# Binder changes against a short-chain dehydrogenase/reductase

The target is short-chain dehydrogenase/reductase SDR from Vulcanisaeta moutnovskia.

Target sequence: MGKLDGRVSMVTGAGSGIGRAIALLFASEGSKVVVTDVNDKGGEETANMIRGNGGDALFVHADVSRASDCENAIREAVKRYGQLDILVNNAGIDLPRASLRLIFLRMSSIRSLA

Starting binder: MKYAPINLFLPPLDDPNRPGIVDMSGILYDTIEEAEAAARKTQARYRKEYPDYDEYIWYVVPELQ

Co-folded model of the target and the binder:
Amino acid sequence: MGKLDGRVSMVTGAGSGIGRAIALLFASEGSKVVVTDVNDKGGEETANMIRGNGGDALFVHADVSRASDCENAIREAVKRYGQLDILVNNAGIDLPRASLRLIFLRMSSIRSLA
Amino acid sequence: MKYAPINLFLPPLDDPNRPGIVDMSGILYDTIEEAEAAARKTQARYRKEYPDYDEYIWYVVPELQ
């Protein structure tokens, strides 16, 4: 029984390195995982590794320095999984404060019909 | 090989508009034990500063290729 059962996570920069390790770990804890990266090959590989272990994952190409990419990734997560609970901002140590605020507002807005 | 402490703080499931908090510190450690010590310190701090979360979880992950 995983600690993250029933949660949906997005991990940025998850095509390699620490981000990949987090995505694999969160999937092993029961989270559905949205893998984002600018590197399509690495990102798809991480998503495939999760699926190969019986998990559920979606790869979304995203450059997190671009607000439109962040918004698109959030919308794809909600389209596939109905929610987004956890954001691991790995791709650049911290997003600019304005970008982080936008991400939180979008998450709240997505849940408005509940 | 380097190791990253990851702290994850989950709100109650009945609060759908509050996302989980992830704290990665940005510091990598040479041993699992050092990363665990850092994760425990961060967990203790968050329990004090944000006592209304439901779970205060930590992990240590290796830097993969």
């Amino acid at each position: 029984m995983g600690k993250l059962d029933g949660r949906v996570s997005m991990v940025t920069g998850a095509g390699s390195g620490i981000g990949r390790a987090i995505a694999l770990l969160f999937a092993s804890e029961g989270s559905k995982v949205v893998v984002t990266d600018v590197n399509d090959k690495g990102g798809e590989e991480t998503a495939n590794m999760i699926r190969g272990n019986g998990g559920d994952a979606l790869f979304v190409h995203a450059d997190v320095s671009r607000a439109s990419d962040c918004e698109n990734a959030i919308r794809e997560a909600v389209k596939r999984y109905g929610q987004l609970d956890i954001l691991v901002n790995n791709a650049g140590i911290d997003l600019p404060r304005a970008s982080l605020r936008l991400i939180f507002l979008r998450m709240s807005s997505i849940r408005s019909l509940a | 090989m380097k190791y990253a402490p990851i702290n994850l703080f989950l709100p109650p499931l009945d609060d759908p508009n509050r996302p989980g908090i992830v704290d990665m510190s940005g510091i990598l450690y040479d041993t699992i034990e050092e990363a665990e010590a850092a994760a425990r310190k961060t967990q203790a701090r968050y329990r004090k500063e944000y006592p209304d979360y439901d779970e205060y979880i930590w992990y240590v992950v290796p830097e993969l290729q």

All structures here are predicted, and every binding outcome is computed from them rather than measured.

## Variant 1

Q: Binder loop residues Leu13 and Leu64 touch target Arg7 and Gly17/Arg20/Ala21, respectively. What does Leu13Tyr + Leu64Phe do?

A: Predicted binding is reduced, so the starting design remains the parent. Tyr13 grazes Arg7, Phe64 loses steady contact, and binder Pro11 loses its backbone hydrogen bond to Arg7. Either ring may be too bulky.

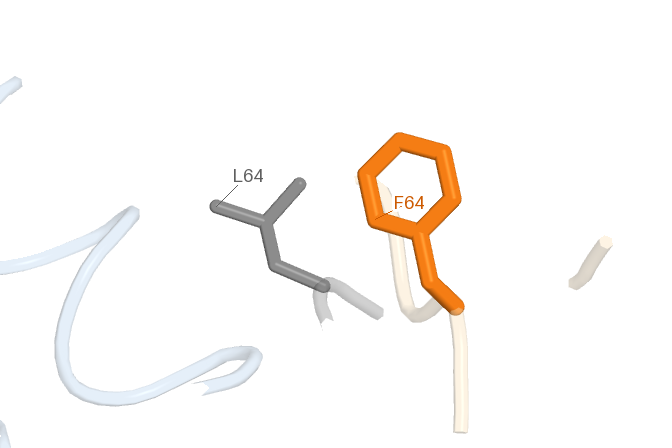
Leu64Phe, with the old binder overlaid on the new pose; close-ups show old side chains gray, new ones orange and any target residues blue. In every panel, a dashed line is a polar contact in that particular model; the discussion ignores those that don't recur across predictions.

## Variant 2

Q: Binder strand residue Ile6 contacts target Ile22, and loop residue Glu63 contacts target Ile18. How does Ile6Ala + Glu63Tyr fare?

A: Predicted binding is sharply reduced. No reliable pose emerges, so lost hydrophobic bulk at position 6 is only a possible cause.

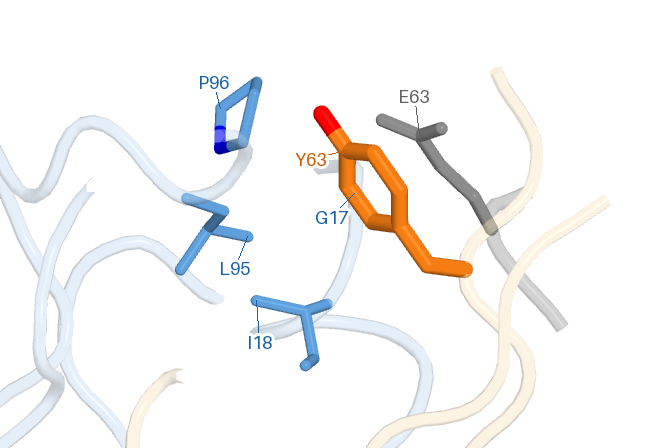
Glu63Tyr with target Gly17, Ile18, Leu95 and Pro96.

## Variant 3

Q: What follows from Val22Ile, where the binder's second strand meets target Val88?

A: The result is reduced predicted binding. Ile22 keeps Val88 and adds target Leu100, but binder Tyr59 leaves target Phe26. The extra carbon may disturb neighboring packing.

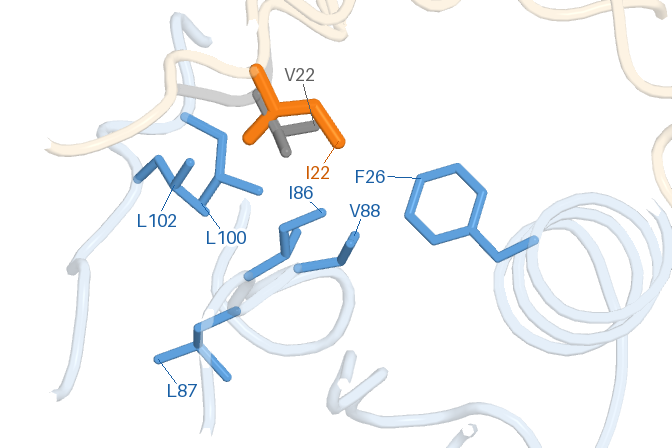
Val22Ile with target Phe26, Val88 and Leu100.

## Variant 4

Q: In a binder loop, Asn17 brushes target Ser108 and Arg111, while Pro19 rests on target Phe104 and Met107. What about Asn17Ile + Pro19Val?

A: Predicted binding is improved, making this the parent. Ile17 has no steady partner, Val19 skims target Leu84, Asp85 and Ile103, and binder Leu13 gains target Gly6. These contacts hardly explain the gain; removing proline might relax the backbone.

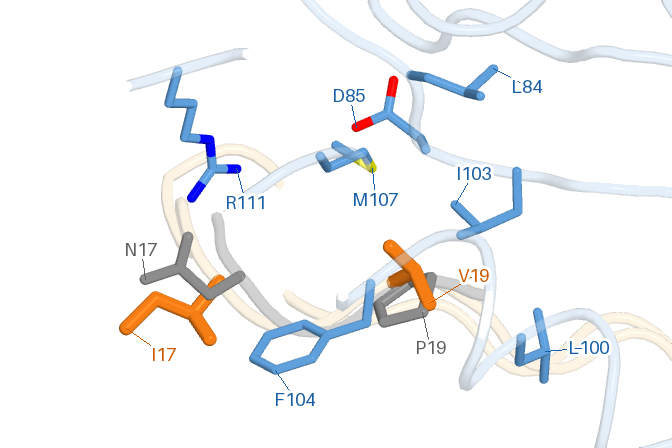
Pro19Val and Asn17Ile with target Leu84, Asp85, Phe104 and Arg111.

## Variant 5

Q: Binder loop residues Pro16 and Glu63 graze target Arg111 and contact target Ile18, respectively. How does Pro16Ile + Glu63Lys compare?

A: It gives greatly reduced predicted binding. Ile16 brushes target Leu84, and Lys63 retains Ile18. Lost loop rigidity or the charge reversal could be responsible.

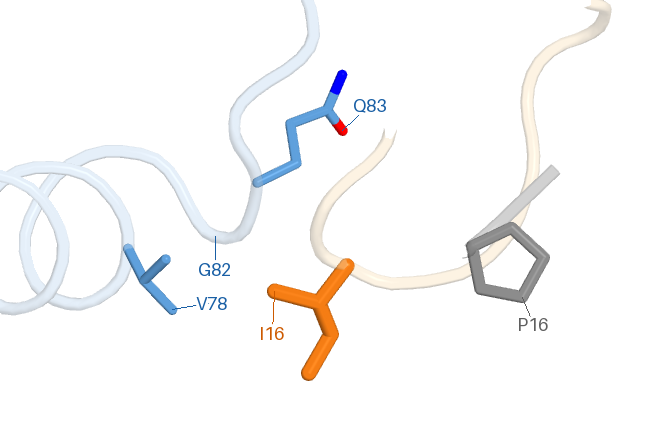
Pro16Ile with target Val78, Gly82 and Gln83, the old binder overlaid.

## Variant 6

Q: Binder Pro16 grazes target Arg111; in the tail, Leu64 covers target Gly17, Arg20 and Ala21, and Gln65 brushes the first two. What does Pro16Asp + Leu64Lys + Gln65Ser do?

A: Predicted binding is reduced. Asp16 skims target Ser108, Ser65 meets Ala21, and Lys64 only grazes Gly17. Losing leucine's hydrophobic cover may contribute.

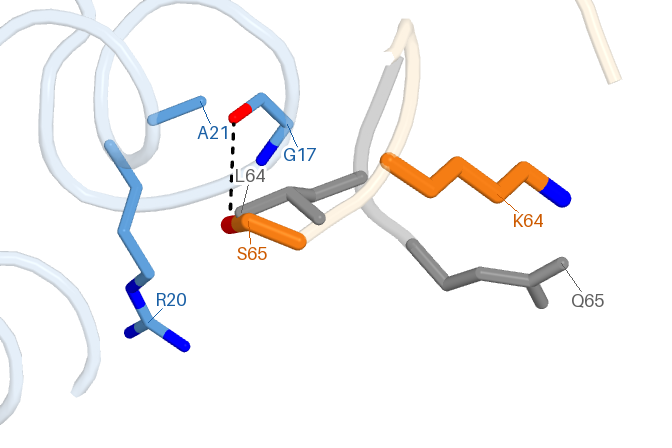
Gln65Ser and Leu64Lys with target Gly17, Arg20 and Ala21, the old binder overlaid.

## Variant 7

Q: Binder Val22 contacts target Val88, loop residue Leu28 brushes target Ile18, and third-strand Val61 meets target Ala21, Ile22 and Leu25. What comes of Val22Ala + Leu28Val + Val61Glu?

A: Predicted binding is strongly reduced, and the pose shifts. Ala22 adds a backbone bond with target Leu87 and Val28 still brushes Ile18, but Glu61 merely grazes Ala21. Charge probably suits this nonpolar helix face poorly, though no change is isolated.

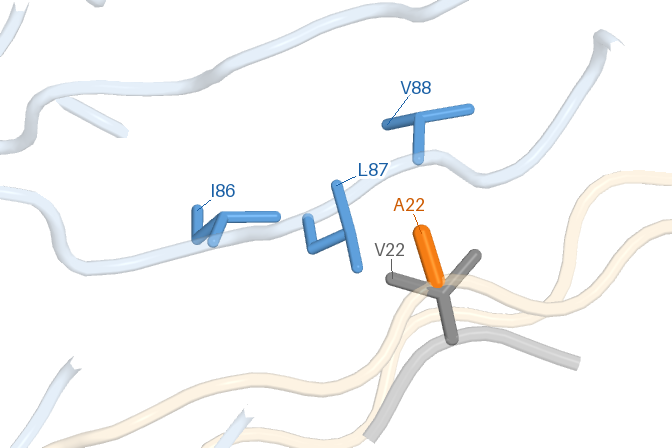
Val22Ala with target Ile86, Leu87 and Val88.

## Variant 8

Q: Leu10, in the binder's first strand, lies against target Arg7 and Ile86. What is the effect of Leu10Ile?

A: Predicted binding comes out reduced. Ile10 keeps both partners, while binder Leu13 loses target Gly6 and other contacts form. The contacts offer no clear explanation.

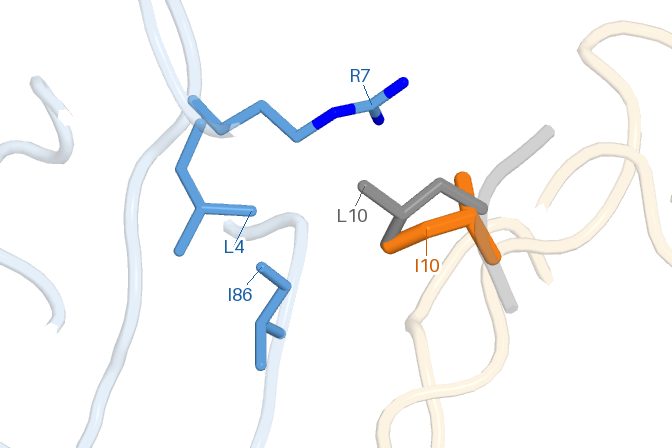
Leu10Ile with target Leu4, Arg7 and Ile86.

## Variant 9

Q: Tyr59, in the binder's third strand, rests on target Leu25, Phe26 and Glu29. How does Tyr59Gln fare?

A: Predicted binding is greatly reduced. Gln59 finds no steady partner, the pose moves, and binder Leu8 leaves Phe26. The aromatic ring likely anchors this hydrophobic patch.

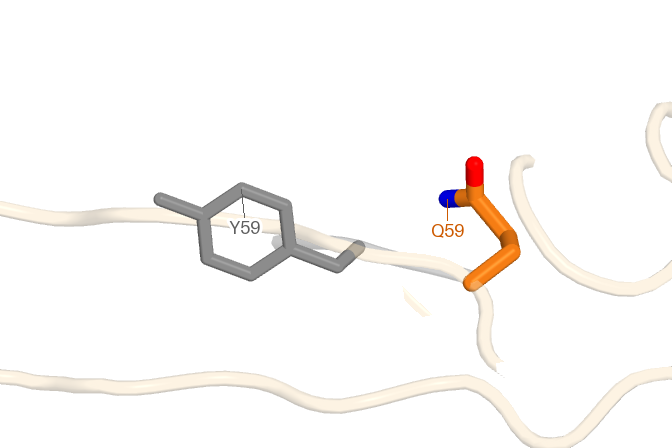
Tyr59Gln, with the old binder overlaid on the new pose.

## Variant 10

Q: Binder loop residue Ile17 has no steady target contact. What happens with Ile17Asp?

A: With predicted binding improved, this becomes the parent. Asp17 forms a salt bridge with target Arg111, and binder Leu8 regains target Ile86. A polar residue may suit this spot better than an unpartnered hydrophobic one.

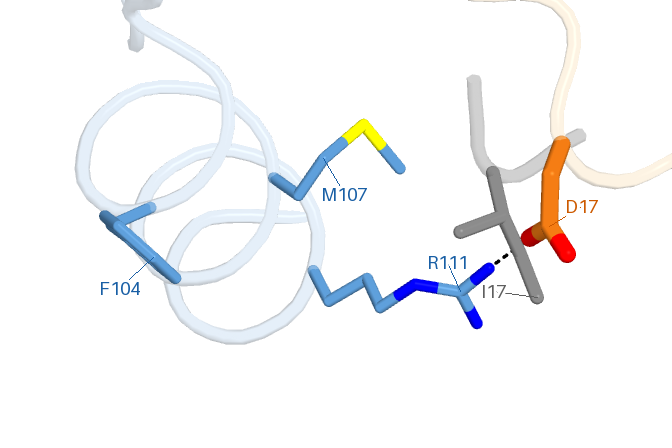
Ile17Asp with target Phe104, Met107 and Arg111.

## Variant 11

Q: Binder loop residue Leu13 sits against target Gly6 and Arg7. What does Leu13Asp do?

A: Predicted binding is reduced. Asp13 makes a salt bridge with Arg7, but binder Leu10 and Pro11 lose that arginine, and binder Arg18 loses its hydrogen bond to Gly6. Leucine's shape seems to support this network.

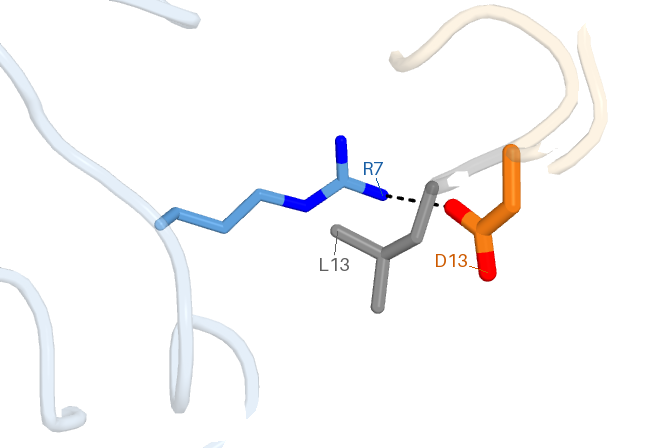
Leu13Asp with target Arg7, the old binder overlaid.

## Variant 12

Q: Binder Leu10 touches target Arg7 and Ile86, Val22 touches target Val88, and Glu63 touches target Ile18. How does Leu10Glu + Val22Phe + Glu63Gln compare?

A: Predicted binding is sharply reduced, with no trustworthy pose. Charge at 10 or crowding at 22 might be responsible.

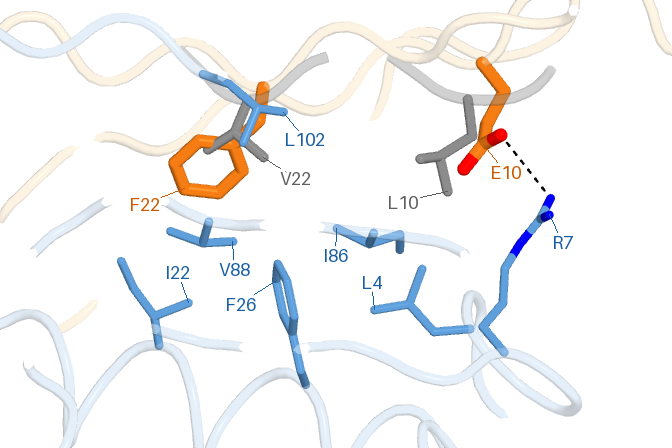
Val22Phe and Leu10Glu with target Arg7, Phe26, Ile86 and Val88.

## Variant 13

Q: Binder Leu64 bonds backbone to backbone with target Gly17 and covers Gly17, Arg20 and Ala21. What about Leu64Ile?

A: Predicted binding is essentially unchanged, and the parent stays. Ile64 preserves all these contacts, suggesting that either branched side chain fits.

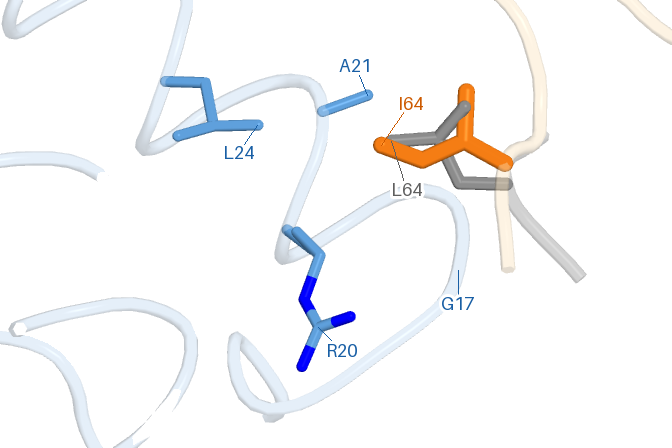
Leu64Ile with target Gly17, Arg20, Ala21 and Leu24.

## Variant 14

Q: Binder Asp17 forms a salt bridge with target Arg111. What follows from Asp17Asn?

A: Predicted binding is about unchanged, so Asp17 stays. Asn17 has no steady contact, suggesting that polarity matters more than the bridge. With the original Asn17 restored, this also points to Pro19Val as the useful change in variant 4.

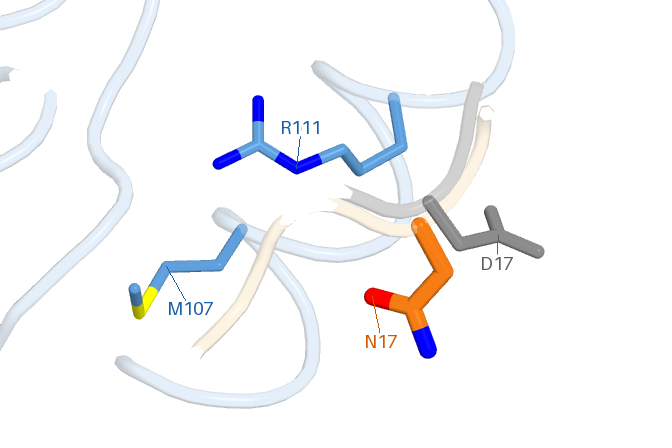
Asp17Asn with target Met107 and Arg111.

## Variant 15

Q: Binder loop residue Arg18, near target Arg7, hydrogen-bonds to target Gly6 and pairs with target Asp85; strand residue Asp23 lacks steady contact. What does Arg18Lys + Asp23Asn do?

A: The pair gives reduced predicted binding. Neither new residue holds a target contact. Lysine may lack the reach and branched tip that let arginine link Gly6 and Asp85.

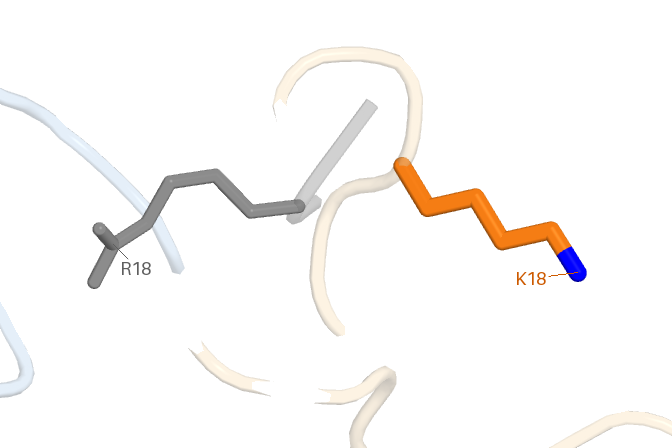
Arg18Lys, with the old binder overlaid on the new pose.

## Variant 16

Q: Binder Ile6 touches target Ile22, second-strand Gly20 bonds to the backbone of target Asp85, and loop residue Tyr53 has no steady partner. How does Ile6Val + Gly20Val + Tyr53Ala fare?

A: Predicted binding is improved, and this becomes the parent. Val6 adds target Phe26, while Ala53 stays unpartnered. Binder Val20 gains a backbone bond with target Leu87, and Val22 with Leu87 and Asn89, though binder Leu13 and Arg18 release Gly6. Valine favors strands and may extend the pairing, but the changes are not separated.

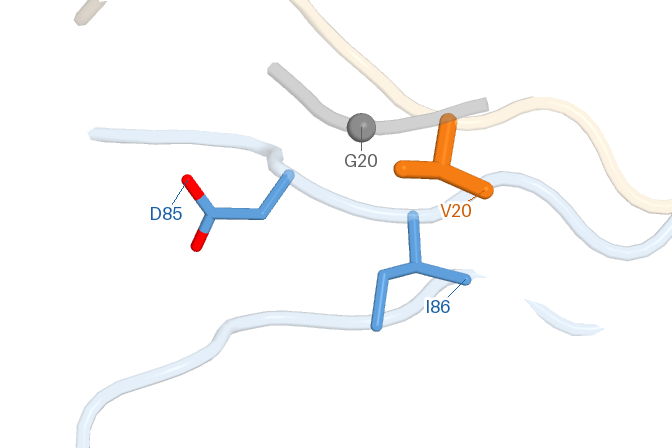
Gly20Val with target Asp85 and Ile86.

## Variant 17

Q: Binder Val6 meets target Ile22 and Phe26, Tyr59 meets Leu25, Phe26 and Glu29, and Leu64 meets Gly17, Arg20 and Ala21. What comes of Val6Trp + Tyr59Glu + Leu64Met?

A: Predicted binding is heavily reduced. None of the new residues keeps steady contact, and binder Leu8 loses target Leu4 and Phe26. Removing the ring at 59 plausibly contributes, as in variant 9.

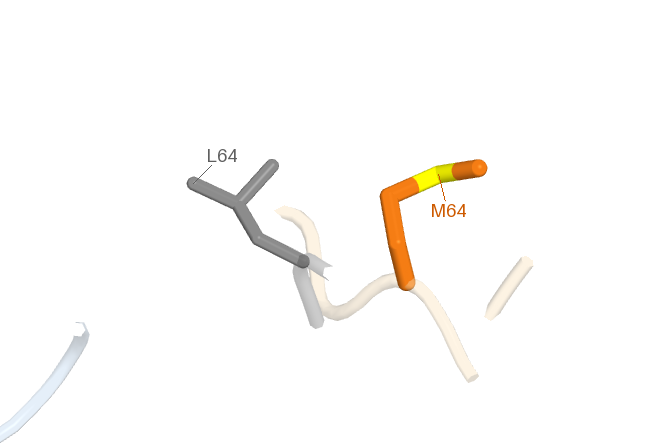
Leu64Met, with the old binder overlaid on the new pose.

## Variant 18

Q: Binder Leu10 touches target Arg7, and Tyr59 touches target Leu25, Phe26 and Glu29. How does Leu10Ile + Tyr59Phe compare?

A: Predicted binding is roughly unchanged, so the parent stays. Ile10 keeps Arg7, and Phe59 keeps tyrosine's partners while adding target Lys3. The hydroxyl appears dispensable, although the changes could offset each other.

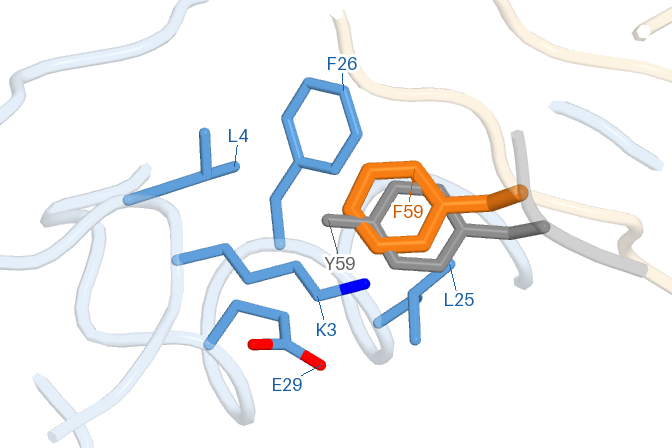
Tyr59Phe with target Lys3, Leu25, Phe26 and Glu29.

## What the target wants

The best design is variant 16, carrying Ile6Val + Asn17Asp + Pro19Val + Gly20Val + Tyr53Ala. Its predicted binding is greatly improved over the start.

Final binder: MKYAPVNLFLPPLDDPDRVVIVDMSGILYDTIEEAEAAARKTQARYRKEYPDADEYIWYVVPELQ

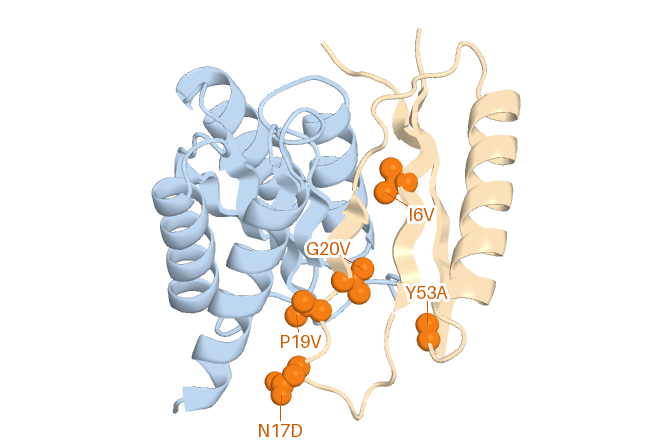
The final complex, target pale blue and binder pale orange, with side chains that differ from the start as orange spheres.

The predictions favor backbone pairing between binder positions 20–24 and target Asp85, Leu87 and Asn89, with valine at 20 and 22. Alongside, binder Val19 and Ile21 cover target Phe104, and Asp23 forms salt bridges with target Arg97 and Arg101.

Against the target helix spanning Ile18 to Glu29, they favor aliphatic side chains at binder 6, 8 and 61, an aromatic ring at 59, and leucine or isoleucine at 64. Near target Arg7, they favor leucine at binder 10 and 13 and, less certainly, arginine at 18. Binder position 17 does best with aspartate or asparagine.

They disfavor extra bulk at binder 22, polar replacements at 59, and trading hydrophobic packing for charge, even where a salt bridge results.